Mutating a nanobody against a Halorubrum distributum cupin

The target is a cupin from Halorubrum distributum: MDVIRIDEISEENRGEYSIKRLFTEQLEHDVENVGFYRTLIPEGNKVAKHHHENLDEVLYFLTDGIVETDEEIIEFNTGDSMVLKKGDNHEIRAENGEVRLIAVKLPNHKEDKTMASS

The starting nanobody, numbered sequentially and not by an antibody scheme, is: QVQLVESGGGPVEAGGSLRLSCAASGRGVGKHAMAWFRQAPGKEREFLSVLGGSGRILSIADSVKGRFTMSRDPAKITVYLQMNGLKPEDTAVYYCAADRTGRIRKRFPEQEFVDWGQGTQVTVSS

Folding the sequences together gives this model.
């Protein structure tokens, strides 16, 4: 898994606009389609710990949030990204405020979710 | 580097309350995750709670959940540990620590913290 901090990425000036290249990623799966979801987690709730076997996933935080993995607890700020690969267990928590994020599934495999025991 | 100074410790009767303060100063203050640890005589240092740079509670140890609450003054560089329902087992030196990464290992969390205060003594009498 990868964590991308937007504040650590430089602006690239293109004259009339600028860009931040947040990440480029080698995907582990053939991608015939894409799932593009906005997830809303009310304060005090969570997306229970799980992983995916047959897709890659990108999380883009619209708010601050907390992700717990098997090894770490990671604070995210608005604009930060997370890249999740096969078997990467993650739990998303909305402690001290609602969490909103974009989840991009590559490919969109709606039933590909394996719950992990805490 | 962040400089940390704990205060607010002292003697307290069992069942009582204390609020510990940790004054932080230096570069990047307010962006760091801040944590409380404690160490009783002859025991290993124990993680208690960590507050993220955003002011969110990232984790709290089961041993103190429901009794201890961590907070931060957003206009100031001070973090607090509110300790309620104190027991003699809570007698320890309490340490404040700061982390720069926003990533806290679940095993040996103390290894993620590079800046530490000198500690404040809490003594809970029966």
């Amino acid at each position: 898994m990868d964590v991308i901090r937007i504040d650590e990425i430089s602006e690239e000036n293109r004259g009339e606009y600028s860009i931040k290249r947040l990440f480029t990623e080698q995907l582990e799966h053939d991608v015939e389609n894409v799932g593009f979801y906005r997830t809303l987690i009310p304060e005090g709730n969570k997306v229970a710990k799980h992983h995916h076997e047959n897709l890659d996933e990108v999380l883009y935080f619209l708010t601050d949030g907390i992700v717990e993995t098997d090894e770490e607890i990671i604070e995210f700020n608005t604009g930060d990204s997370m890249v999740l690969k096969k078997g990467d267990n993650h739990e998303i928590r909305a402690e001290n405020g609602e969490v909103r994020l974009i989840a991009v599934k590559l490919p969109n495999h709606k039933e590909d979710k394996t719950m992990a025991s805490s | 580097q962040v400089q940390l100074v704990e205060s607010g410790g002292g003697p307290v009767e069992a069942g009582g309350s204390l609020r510990l303060s940790c004054a932080a100063s230096g570069r990047g203050v307010g962006k760091h995750a801040m944590a409380w640890f404690r160490q009783a005589p002859g025991k290993e240092r124990e993680f208690l709670s960590v507050l993220g740079g955003s002011g969110r509670i990232l984790s709290i140890a089961d041993s103190v959940k429901g009794r201890f609450t961590m907070s931060r003054d957003p206009a100031k560089i001070t973090v607090y540990l509110q300790m309620n329902g104190l027991k003699p087992e809570d007698t320890a030196v309490y340490y404040c620590a700061a982390d720069r990464t926003g990533r806290i290992r679940k095993r040996f969390p103390e290894q993620e913290f590079v800046d530490w205060g000198q500690g404040t003594q809490v003594t809970v009498s029966s």

All structures and all gains or losses in binding are computed predictions, and none has been checked by measurement.

The first mutant, S54R in the binder's CDR2, is predicted to weaken binding relative to the parent, meaning the best design so far. S54 hydrogen-bonds to target E75 through both backbone and side chain. Arginine gives up these bonds for a salt bridge with target D64, which seems a poor exchange even though its charge suits this acidic patch.

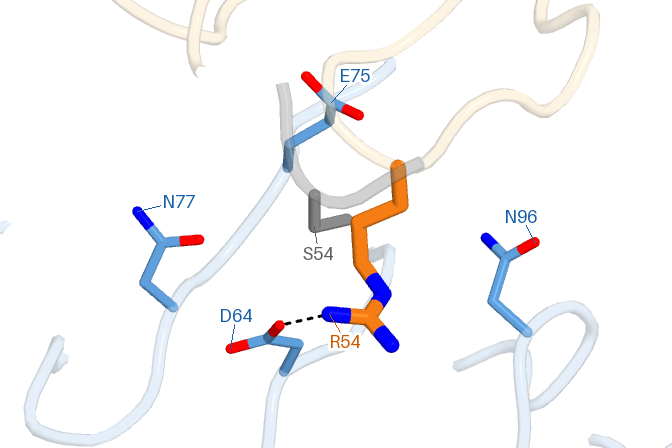
S54R beside target D64, E75, N77 and N96, with the old side chain gray, the new one orange and target residues blue. In every panel, a dashed line is a polar contact in that particular model; the text goes by what most predictions agree on, which may be fewer bonds.

R107P, in CDR3, is expected to leave affinity about the same. Neither arginine nor proline keeps steady contact with the target. Binder L58 and F108 come to rest against target I73, and the backbone of binder G102 bonds to target R5, but these additions bring no clear benefit and R107 stays.

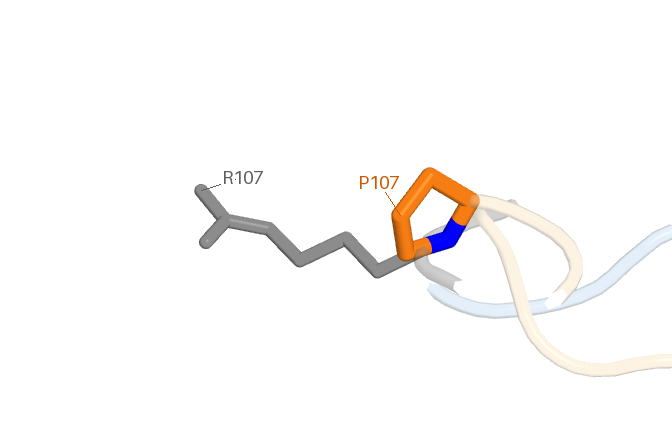
R107P, with no target residue near enough to be drawn.

The CDR3 mutant G102N+K106W is predicted to impair binding severely. In the parent, G102 and K106 make backbone-to-backbone hydrogen bonds with target E75 and E71 respectively, and the lysine also forms a salt bridge with target E68. The mutant cannot be placed reliably on the target. Added bulk may disturb the backbone pairing, but either change could be responsible.

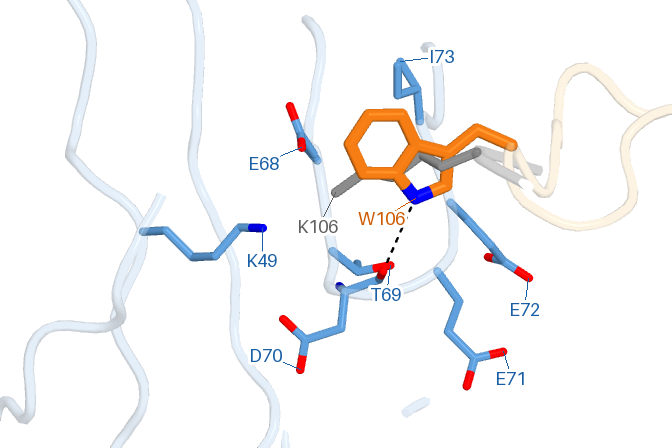
K106W among target K49 and residues E68 through I73.

R56A, in CDR2, is expected to enhance affinity. The arginine lies against target D64, I66 and N96, whereas alanine only grazes target I66, E95 and N96. Meanwhile, the backbone of binder S54 gains a hydrogen bond to target N96. Trimming a long side chain may let the loop settle more favorably, so a residue in contact is not necessarily helping. This mutant becomes the parent.

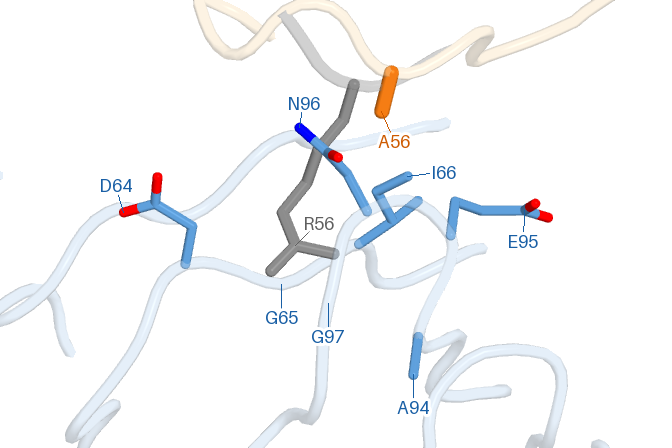
R56A near target D64, I66, E95 and N96.

With L58F, binding is predicted to weaken greatly. This CDR2 leucine rests on target I66 and E75, and its backbone hydrogen-bonds to target R93. Phenylalanine holds no lasting contact. Both side chains are hydrophobic, so shape appears to matter here as well as polarity.

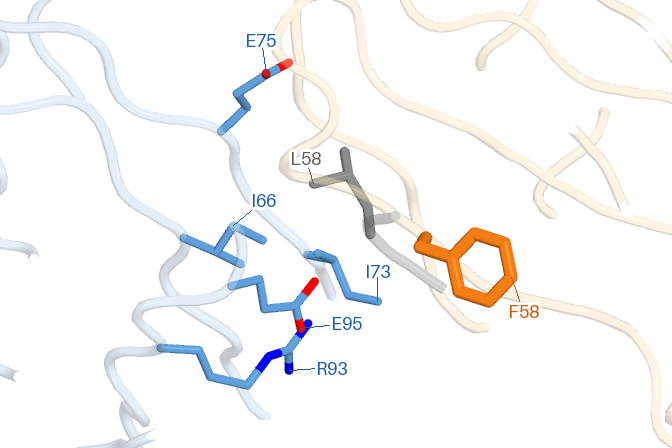
L58F with target I66, I73, E75, R93 and E95.

K31I+I57L is predicted to improve binding. Binder position 31, in CDR1, has no stable contact before or after, and binder position 57 brushes target I66, R93 and E95 with either side chain. The contacts do not explain the gain, and neither change can be credited alone. Both join R56A in the parent.

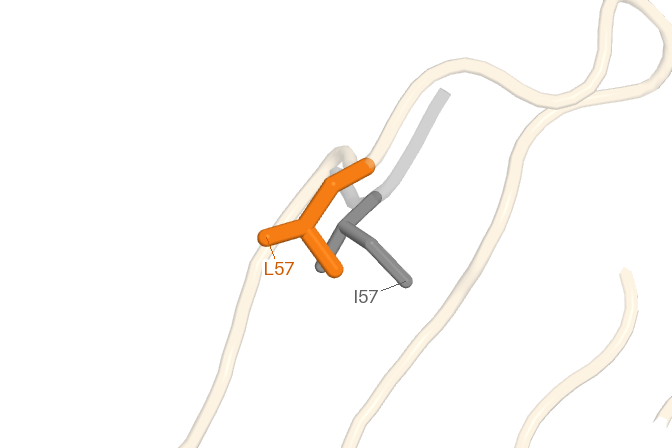
I57L, with no target residue within drawing distance.

A reduction in affinity is expected for G102Y. Tyrosine keeps the backbone bond to target E75 and adds packing against target R5 and E75. However, binder T101 loses its backbone hydrogen bond to target R5, and binder R103 no longer lies against target E72. The ring seems to win its own contacts at its neighbors' expense.

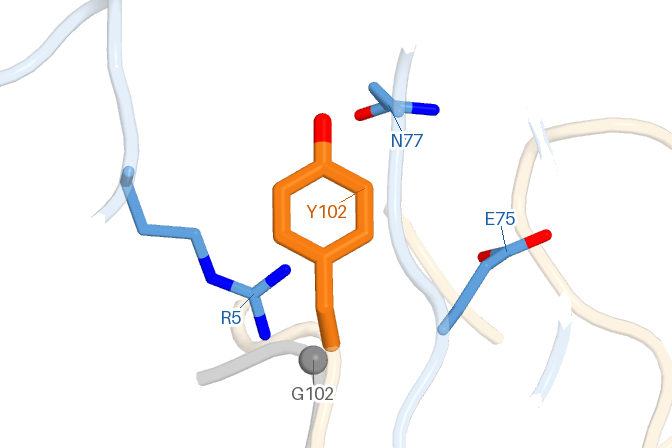
G102Y next to target R5, E75 and N77.

G52A+G55Y replaces two CDR2 glycines and is predicted to impair binding sharply. Alanine presses on target E75, which G52 only skims, while binder position 55 stays in glancing contact with target N96. Binder A56 and L58 gain packing on target I66 and I73 respectively, but binder R103 loses its packing on target E72. The loop may need the small size or flexibility of glycine at one or both positions.

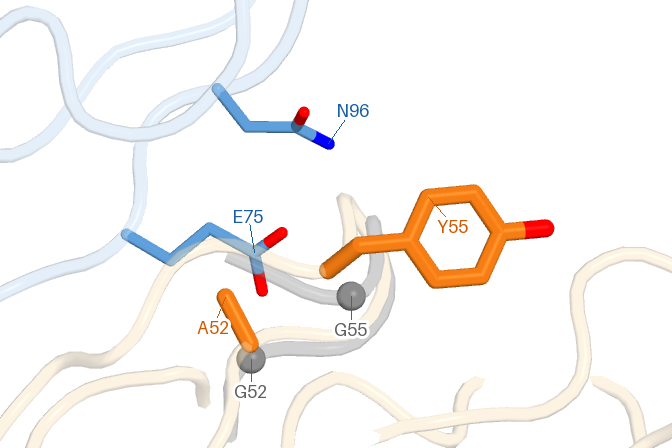
G52A+G55Y with target E75 and N96.

H32K, in CDR1, is predicted to strengthen binding. Histidine makes only faint contact with target E75, and lysine sits near target R5, a like charge that would ordinarily repel it. These contacts do not account for the result, although longer-range attraction to the largely acidic site is a possibility. The change is carried into the parent.

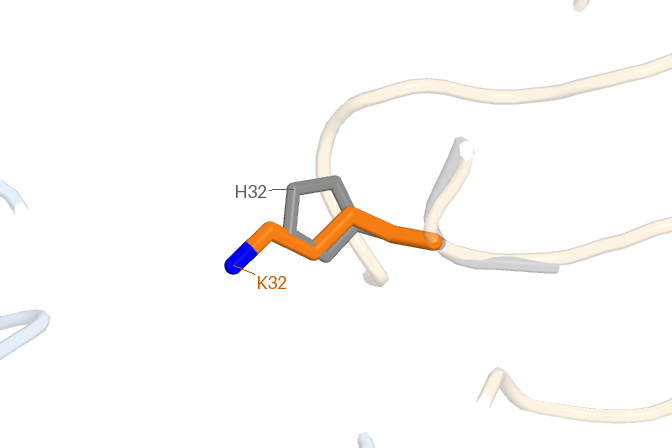
H32K, with no target residue close enough to appear.

Affinity is expected to be much reduced by L58N. Asparagine loses the leucine's packing on target I66 and E75 and the backbone bond to target R93, and merely grazes target E95. Binder A56 and L57 pick up packing, but binder G53 loses its hydrogen bond to target E75. A short polar side chain apparently cannot hold the loop as leucine does.

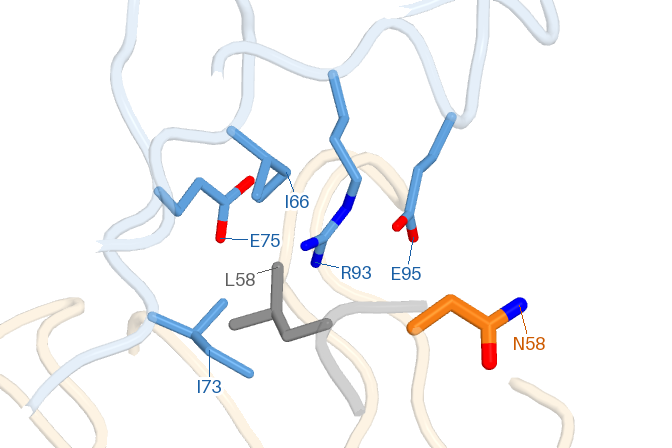
L58N near target I66, I73, E75, R93 and E95.

G52K is predicted to weaken binding drastically. The parent's glycine lies just within reach of target E75, and with lysine there is no dependable model of the complex. Acidic neighbors might seem to invite a positive charge, but there is probably too little room for the side chain that carries it.

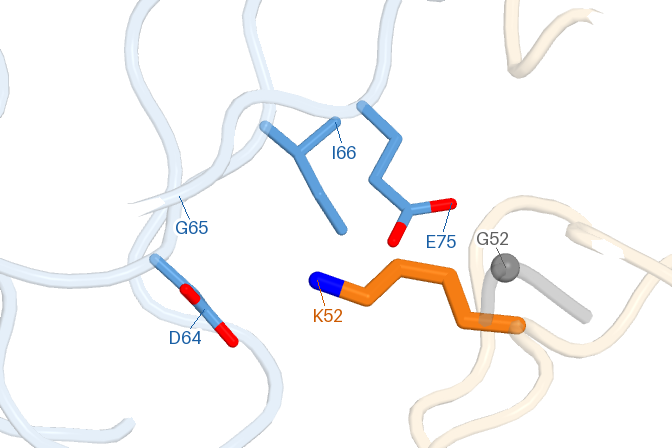
G52K beside target D64, G65, I66 and E75.

For G52R+G53A, the prediction is severely impaired binding. In the parent, G52 lightly touches target E75 and the G53 backbone hydrogen-bonds to it, but the mutant has no trustworthy placement. Crowding at binder position 52 would fit all the mutants with alanine, lysine or arginine there, though the effect of G53A cannot be separated.

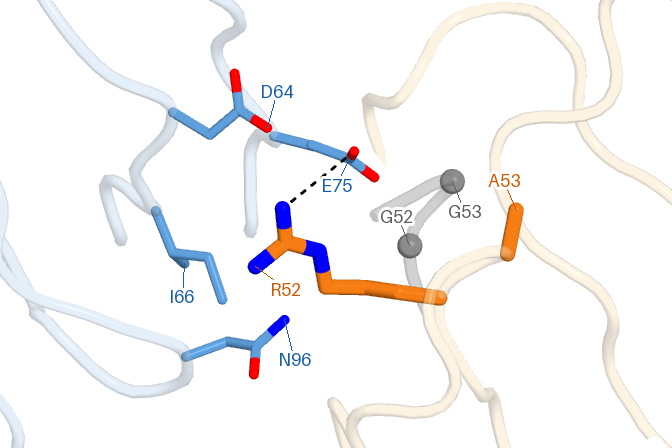
G52R+G53A with target D64, I66, E75 and N96.

K106I is predicted to leave binding essentially unchanged. Isoleucine preserves the packing along target E68, E71, E72 and I73 and the backbone pairing with E71. It loses the salt bridge to target E68 and a hydrogen bond to the backbone of target T69, but also removes a positive charge from beside target K49. These effects may cancel, or packing and backbone pairing may simply matter more. The parent keeps K106.

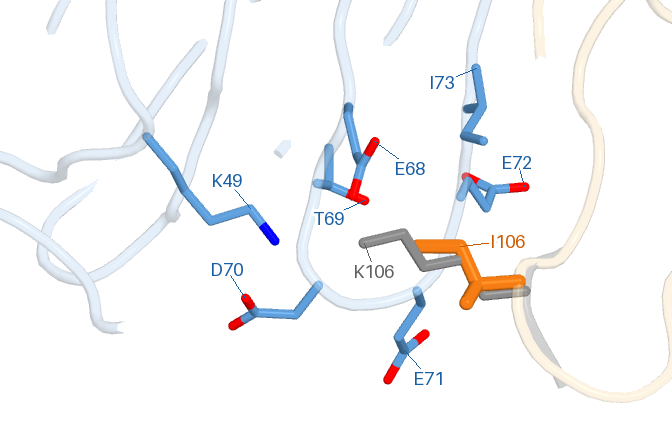
K106I among target K49 and residues E68 through I73.

S54P+L58F is expected to reduce affinity greatly. Proline has neither a hydroxyl nor a backbone NH, and it loses the serine's hydrogen bonds to target E75 while keeping the backbone bond to target N96. Phenylalanine this time lies against target I66 and I73, but lacks the leucine's contacts with target E75 and R93. Since L58F alone already brings a large predicted loss, the proline's share is uncertain.

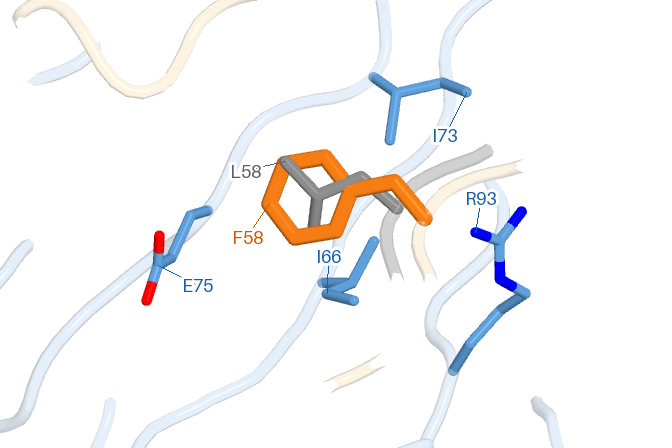
L58F in the S54P+L58F mutant, with target I66, I73, E75 and R93.

R103N, in CDR3, is predicted to impair binding. Arginine stretches across target V3 and I74 and forms a salt bridge with target E72. Of these, asparagine keeps only I74. It hydrogen-bonds to target R5, as does the backbone of binder G102, but this apparently fails to make up for the lost reach and charge.

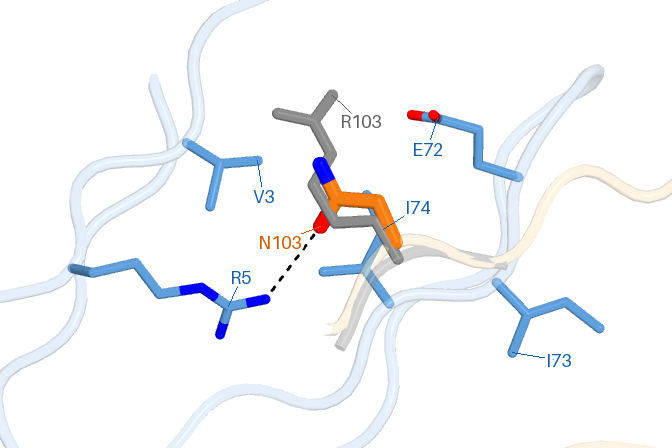
R103N with target V3, R5, E72, I73 and I74.

The best design overall carries K31I+H32K+R56A+I57L and is predicted to bind far more strongly than the starting nanobody, with a confidently modelled interface. Its sequence is: QVQLVESGGGPVEAGGSLRLSCAASGRGVGIKAMAWFRQAPGKEREFLSVLGGSGALLSIADSVKGRFTMSRDPAKITVYLQMNGLKPEDTAVYYCAADRTGRIRKRFPEQEFVDWGQGTQVTVSS

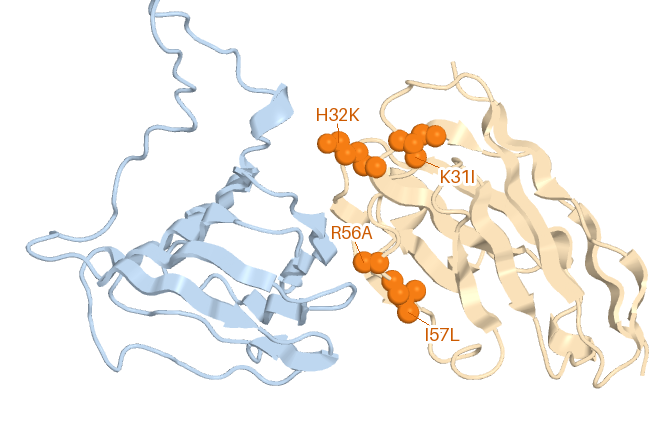
The whole final complex, with the target pale blue, the binder pale orange and side chains that differ from the start as orange spheres.

The predictions favor a binder whose CDR3 backbone pairs with the target's, through binder G102, I104 and K106 opposite target E75, I73 and E71, while the backbone of binder T101 holds target R5. Binder position 103 suits a long, positive side chain that covers target V3 and I74 and reaches E72, and binder R105 adds a salt bridge to target E71. At binder position 106, aliphatic packing appears sufficient with or without a charge.

In the binder's CDR2, they favor glycines at 52 and 53 and serine at 54 around target E75, a small side chain at 56, and leucine at 58 against target I66. Lysine at binder position 32 and the binder pair I31 and L57 are also favored, for reasons the contacts leave open. The changes to avoid in the binder are added bulk at 52 or 102, an aromatic or short polar residue at 58, and any that give up the hydrogen bonds to target E75, even for a new salt bridge.